The target is an ArsR family transcriptional regulator from a Candidatus Lokiarchaeota archaeon.

Target sequence: MDNLENITASFLKLLSDPLRLSIIGYLKDNPSSISQIQEDFNLSQSYVSHQLKKLVTAGLIEYVREGKNKIAHIKNENIHKLIGIIKSYVIHLEKQKIQNIANLEKQESIEDFGNFF

Starting binder: SSPLVRIAREIARDEEFGEKFFELFQEVAEGLGDPELARDIEAFFNGELDDDEARRVLERMVRALIRFLQ

Structure prediction before any mutation:
Amino acid sequence: MDNLENITASFLKLLSDPLRLSIIGYLKDNPSSISQIQEDFNLSQSYVSHQLKKLVTAGLIEYVREGKNKIAHIKNENIHKLIGIIKSYVIHLEKQKIQNIANLEKQESIEDFGNFF
Amino acid sequence: SSPLVRIAREIARDEEFGEKFFELFQEVAEGLGDPELARDIEAFFNGELDDDEARRVLERMVRALIRFLQ
Repeated sequence: MDNLENITASFLKLLSDPLRLSIIGYLKDNPSSISQIQEDFNLSQSYVSHQLKKLVTAGLIEYVREGKNKIAHIKNENIHKLIGIIKSYVIHLEKQKIQNIANLEKQESIEDFGNFF
Repeated sequence: SSPLVRIAREIARDEEFGEKFFELFQEVAEGLGDPELARDIEAFFNGELDDDEARRVLERMVRALIRFLQ
């Protein structure tokens, strides 16, 4: 049975790999052949091909033939908008950690006076 | 109510992320040509739905987003 939690988790697993996220970002302004991705990431052909196959199977990228080469393209650029929102939220969480540390420093000063109970 | 639905409603009310997600889901509904979904998205983000309605709409939103991206 497909419920909301299972659908959400399955999609997020697709995005949960640092290399797949990097490839998606790389392709935003740089549609590329497998060979170009191998070179720019300094990775083996088999490893790059494996990760690209996962993205193609998921329907997030497609190959378009340009002369002798197959060029990887993002199918729908709104994937970048989604990832951008997620990145902004991660940054928001880090900013809250910094504010919480500052709040704890204020509480420590107050607690010094409280020790005279 | 479902913890996921409750979290999604909290995000929808967030001043910054609520607007960002609302705009994304508006593009999804427009891209799929689904004006009923667009109205339901608006109701979700305006806090107009009870728990059962919110779960059904959220599930439709997630399915639509995934389909739209593929």

All structures and binding effects here are a model's predictions, not measurements.

Q: Is it correct to say that the variant with L65→V and L69→E outperforms the starting design, our first template, in binding the target?

A: No, it is predicted to underperform. In the binder's fourth helix, L69 rests against target F11, N78 and I79, whereas E69 finds no steady partner. V65 trades a faint touch on target L82 for a backbone hydrogen bond to N76, while binder F68 and Q70 each lose a hydrogen bond. A charge probably suits this largely nonpolar patch poorly, though either edit could contribute.

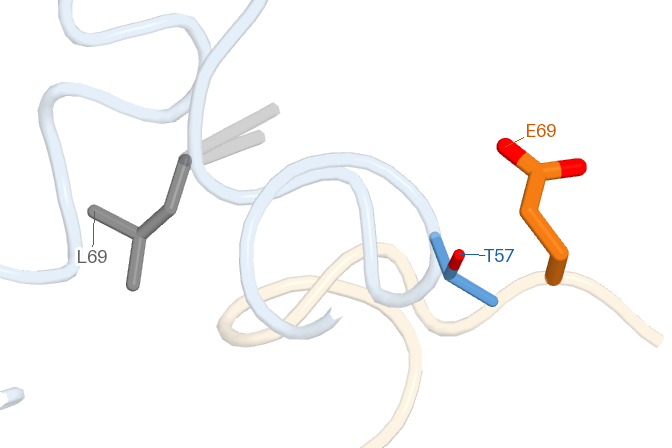
L69→E near target T57, with the old binder overlaid on the new pose, the old side chain gray, the new one orange and the target residue blue. Each close-up shows one of several predicted models, with close polar atoms joined by dashes; the discussion ignores those that don't recur across predictions.

Q: How do K20→V and I66→L alter the way the binder recognises the target?

A: Predicted recognition worsens sharply. In the template, K20 in helix 2 lies against target I85, and I66 in helix 4 against target F11. The variant cannot be placed reliably, so its contacts offer no explanation.

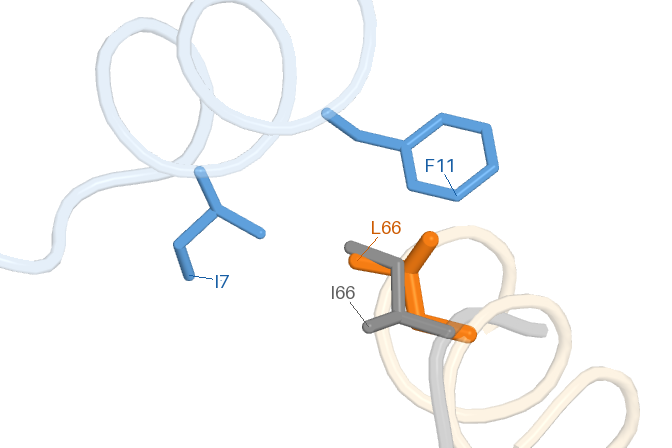
I66→L with target I7 and F11.

Q: Do I66→S and L69→N strengthen binding?

A: No, modelled binding gets much weaker. S66 still meets target F11, but N69 loses all of leucine's steady contacts, and binder Q70 loses both its hydrogen bonds. Two polar side chains likely cover this greasy surface less well than isoleucine and leucine.

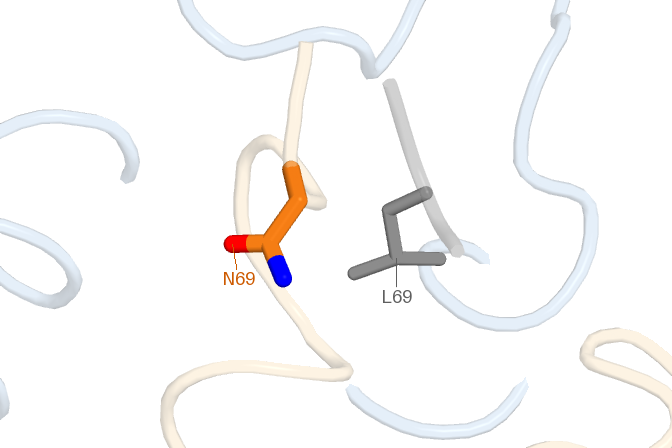
L69→N, with the old binder overlaid on the new pose and no target residue close enough to draw.

Q: Does the Q70→N variant outperform the template?

A: No, it is expected to underperform. At the binder's tip, Q70 hydrogen-bonds to the backbone of target A58 and uses its own backbone to bond with target K75. N70 only grazes these residues and G59. Asparagine keeps the amide but is one carbon shorter, so reach appears to matter.

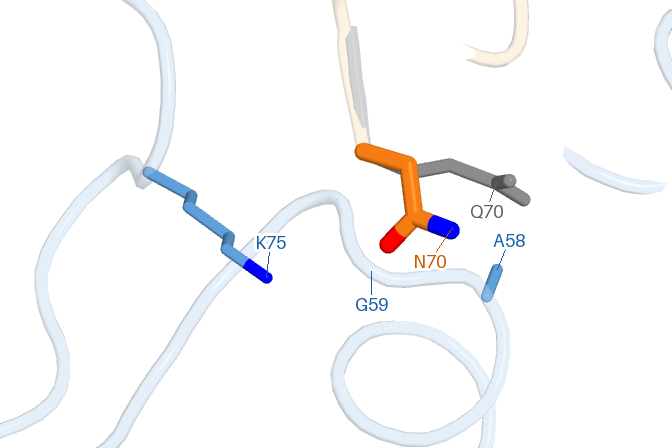
Q70→N with target A58, G59 and K75.

Q: How does L24→A alter recognition?

A: Computed recognition is far worse. From helix 2, L24 nestles among target K81, L82 and I85, and with alanine no dependable pose emerges. A lone methyl group presumably leaves too much of that space empty, marking L24 as an anchor.

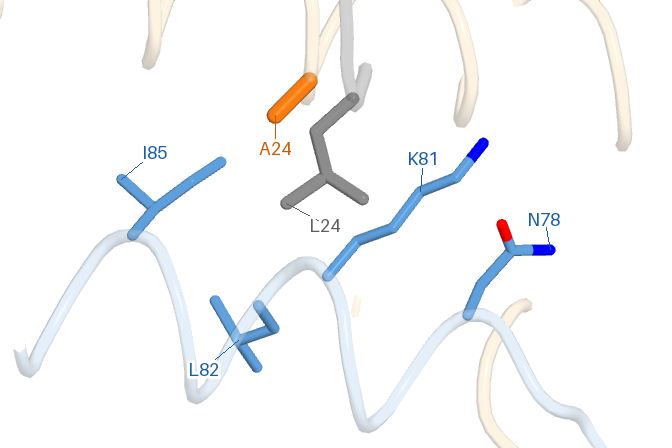
L24→A with target N78, K81, L82 and I85.

Q: Does L4→I strengthen binding?

A: No, predicted binding stays about the same, and the template keeps leucine. In helix 1, either side chain leans on the target's own L4 and E5, and isoleucine also reaches T8. These similarly sized nonpolar residues seem interchangeable here.

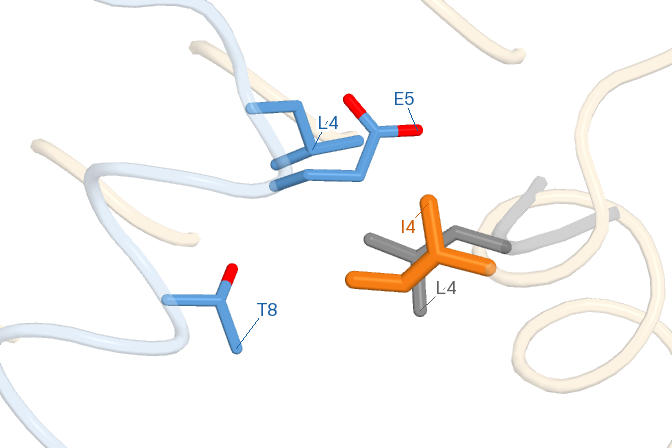
Binder L4→I with target L4, E5 and T8.

Q: Is it correct that the variant with D14→H and F21→L outperforms the template?

A: Yes, it does so in the model and becomes the new template. Loop residue D14 has no steady partner, while H14 brushes target H92. In helix 2, L21 keeps phenylalanine's contact with target I85, and binder I11 now meets target Y89. The smaller side chain may let the helices settle more closely, but the credit belongs to the pair.

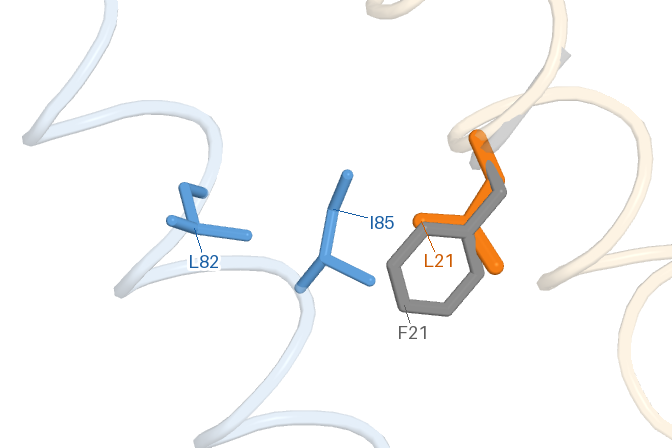
F21→L with target L82 and I85.

Q: How does K20→E alter recognition?

A: Predicted recognition worsens. Both side chains lie against target I85, so the contacts do not explain the loss. Lysine's longer hydrocarbon stem or its positive charge may be useful here.

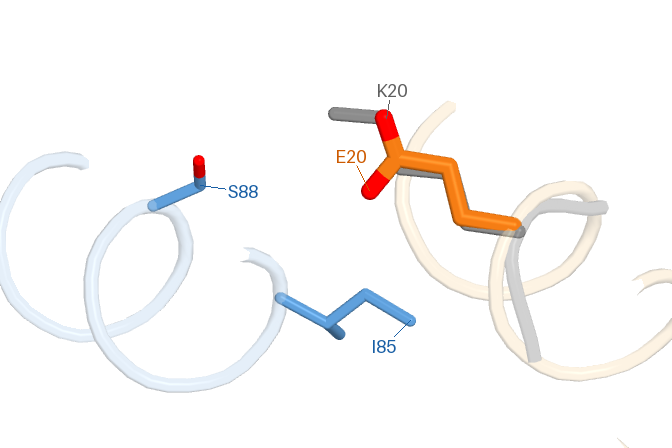
K20→E with target I85 and S88.

Q: Do F17→Y and L58→Y strengthen binding?

A: No, computed binding gets weaker. In helix 2, Y17 keeps phenylalanine's contacts with target S88, Y89 and H92 and adds a hydrogen bond to the S88 backbone. In helix 4, Y58 only skims target L4, which leucine sits against. Binder S2 and L4 also lose their hold on the target's first helix. The bulkier Y58 may disturb that corner, though it is not tested alone.

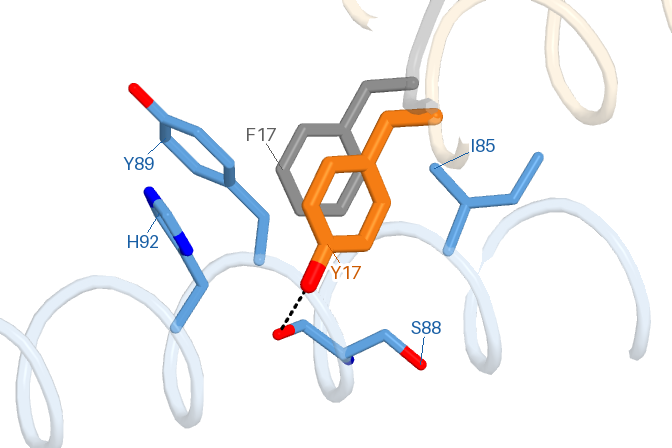
F17→Y with target I85, S88, Y89 and H92.

Q: Does the variant with L21→F and L32→Q outperform the template?

A: No, its predicted performance is lower. F21 meets target I85 just as leucine does, and neither residue at 32, in helix 2, steadily touches the target. Binder L24 loses contact with target N78, and binder F68 no longer rests on N76. This fits a preference for leucine at 21, but Q32 could also unsettle the binder's fold.

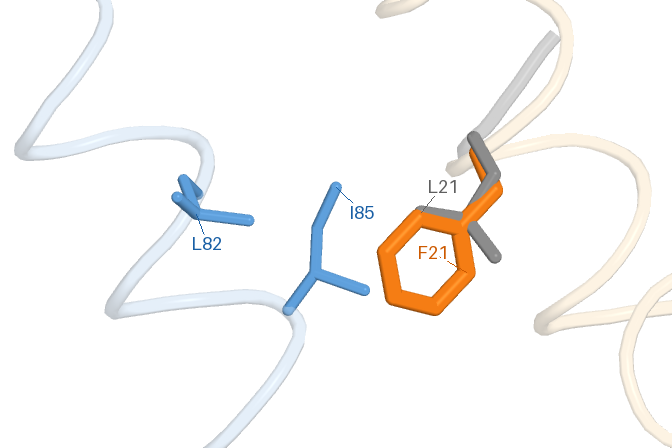
L21→F with target L82 and I85.

Q: How do F17→Y and F68→L alter recognition?

A: Modelled recognition worsens. Y17 again bonds to the backbone of target S88, while binder I11 slips off target Y89. In helix 4, L68 still touches target N76 but lacks the backbone hydrogen bond F68 makes there, along with its contact with N78. The ring at 68 may help seat the helix end, although tyrosine at 17 could share the blame.

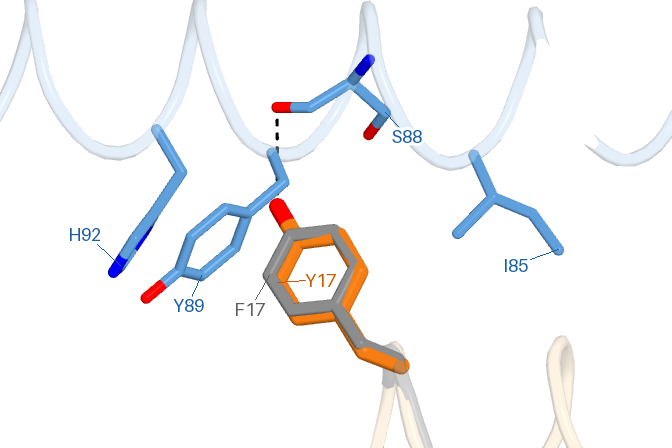
F17→Y with target I85, S88, Y89 and H92.

Q: Does I7→L strengthen binding?

A: Yes, it is predicted to, and the edit joins the template. Binder I7, in helix 1, has no steady target contact, and L7 just reaches target Y89. So light a touch explains little, but leucine also favors helices more than isoleucine does, which may steady this segment.

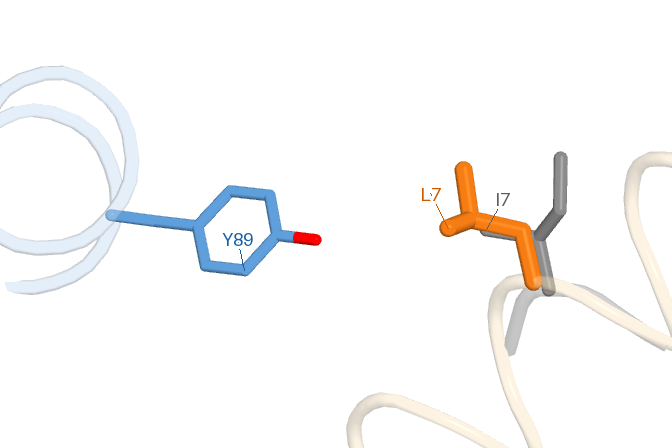
Binder I7→L with target Y89.

Q: Is it correct that the variant with E59→Q and L69→I outperforms the template?

A: No, it is predicted to fall far short. In helix 4, Q59 keeps glutamate's contact with target L4, adds a hydrogen bond to its backbone and reaches N3. I69 holds on to target I79 but loses F11 and N78. Position 69 may need leucine's shape as well as its greasiness, though every replacement comes with a second edit.

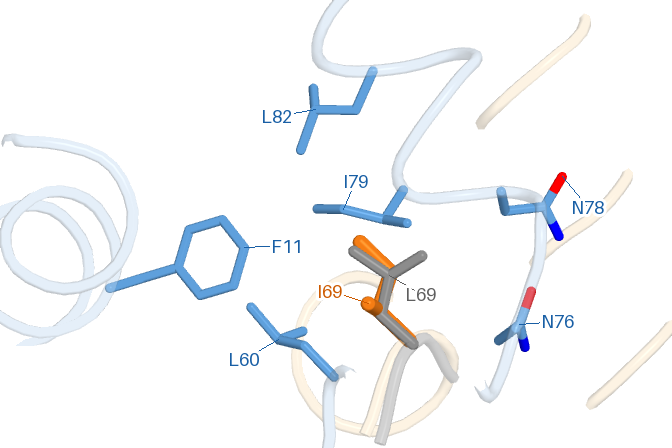
L69→I with target F11, L60, N76, N78, I79 and L82.

Q: How do E19→P and R55→Y alter recognition?

A: Computed recognition improves, and both edits enter the template. Position 19, in helix 2, has no steady target contact before or after. In helix 4, R55 forms a salt bridge with target E5, whereas Y55 hydrogen-bonds to E5 and to the backbone of target L4 while resting against that leucine. A ring with a hydroxyl plausibly suits this mixed surface, although proline may contribute through the binder's shape.

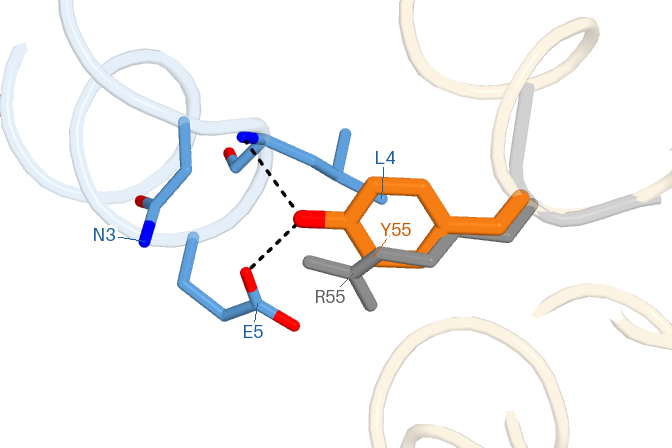
R55→Y with target N3, L4 and E5.

Q: Do F17→R and E27→W strengthen binding?

A: No, expected binding gets weaker. R17 retains the contacts with target S88, Y89 and H92 and hydrogen-bonds to S88, while binder E10 gains a bond to Y89. In helix 2, W27 gives up glutamate's salt bridge to target K81 and only grazes K81 and N78. Binder L24 also loses target I85. The missing charge pair is a plausible cause, but it is not isolated.

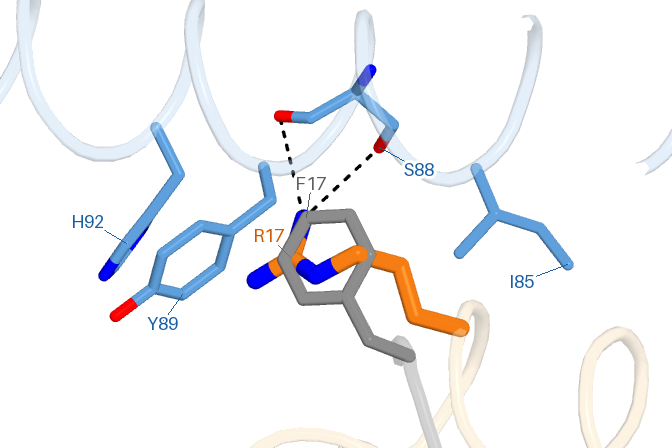
F17→R with target I85, S88, Y89 and H92.

Q: Does the F17→A variant outperform the template?

A: No, predicted performance is on par, and the template keeps phenylalanine. A17 loses the ring's contacts with target S88, Y89 and H92 and only brushes I85. Binder E10 and H14 form hydrogen bonds to target Y89 and H92 respectively, perhaps making up the difference. A well-connected residue is not always essential.

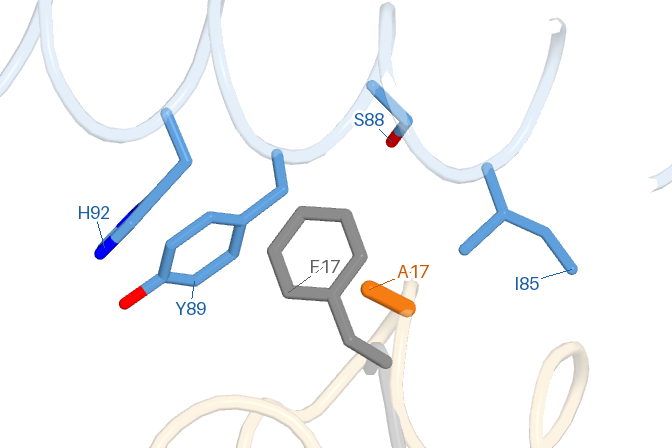
F17→A with target I85, S88, Y89 and H92.

The best design overall carries I7→L, D14→H, E19→P, F21→L and R55→Y. It is predicted to bind far better than the starting design, with a confidently modelled interface.

Final binder: SSPLVRLAREIARHEEFGPKLFELFQEVAEGLGDPELARDIEAFFNGELDDDEAYRVLERMVRALIRFLQ

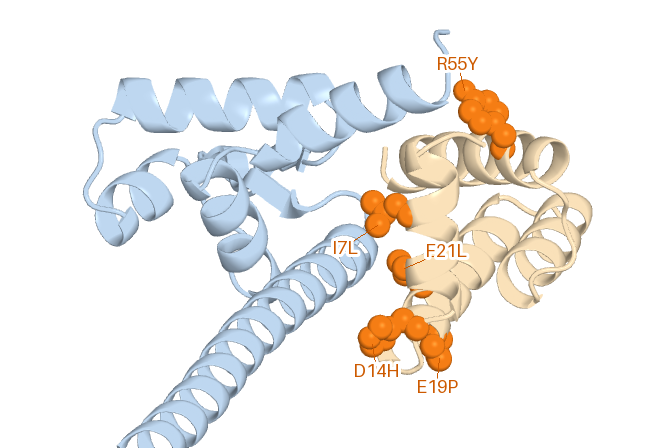
The whole final complex, with the target pale blue, the binder pale orange and side chains that differ from the start as orange spheres.

The predictions favor a nonpolar centre with polar contacts at its edges. The clearest needs are a substantial hydrophobic side chain, such as leucine, at binder 24 against target K81, L82 and I85, and glutamine's reach at 70 toward target A58 and K75. Lysine is preferred to glutamate at 20, and leucine to isoleucine at 7.

Paired edits give less certain support to binder L69 and I66 over target F11, F68 beside target N76 and N78, L21 against target I85, and E27 opposite target K81. They likewise favor binder Y55 and L58 at target L4. Binder position 4 accepts leucine or isoleucine, and 17 accepts phenylalanine or alanine.

The predictions argue against shrinking binder 24 or 70, making the patch at 66 and 69 polar, or giving up the salt bridge at 27. An extra hydrogen bond is no guarantee of predicted gain, since several variants add one and still fare worse.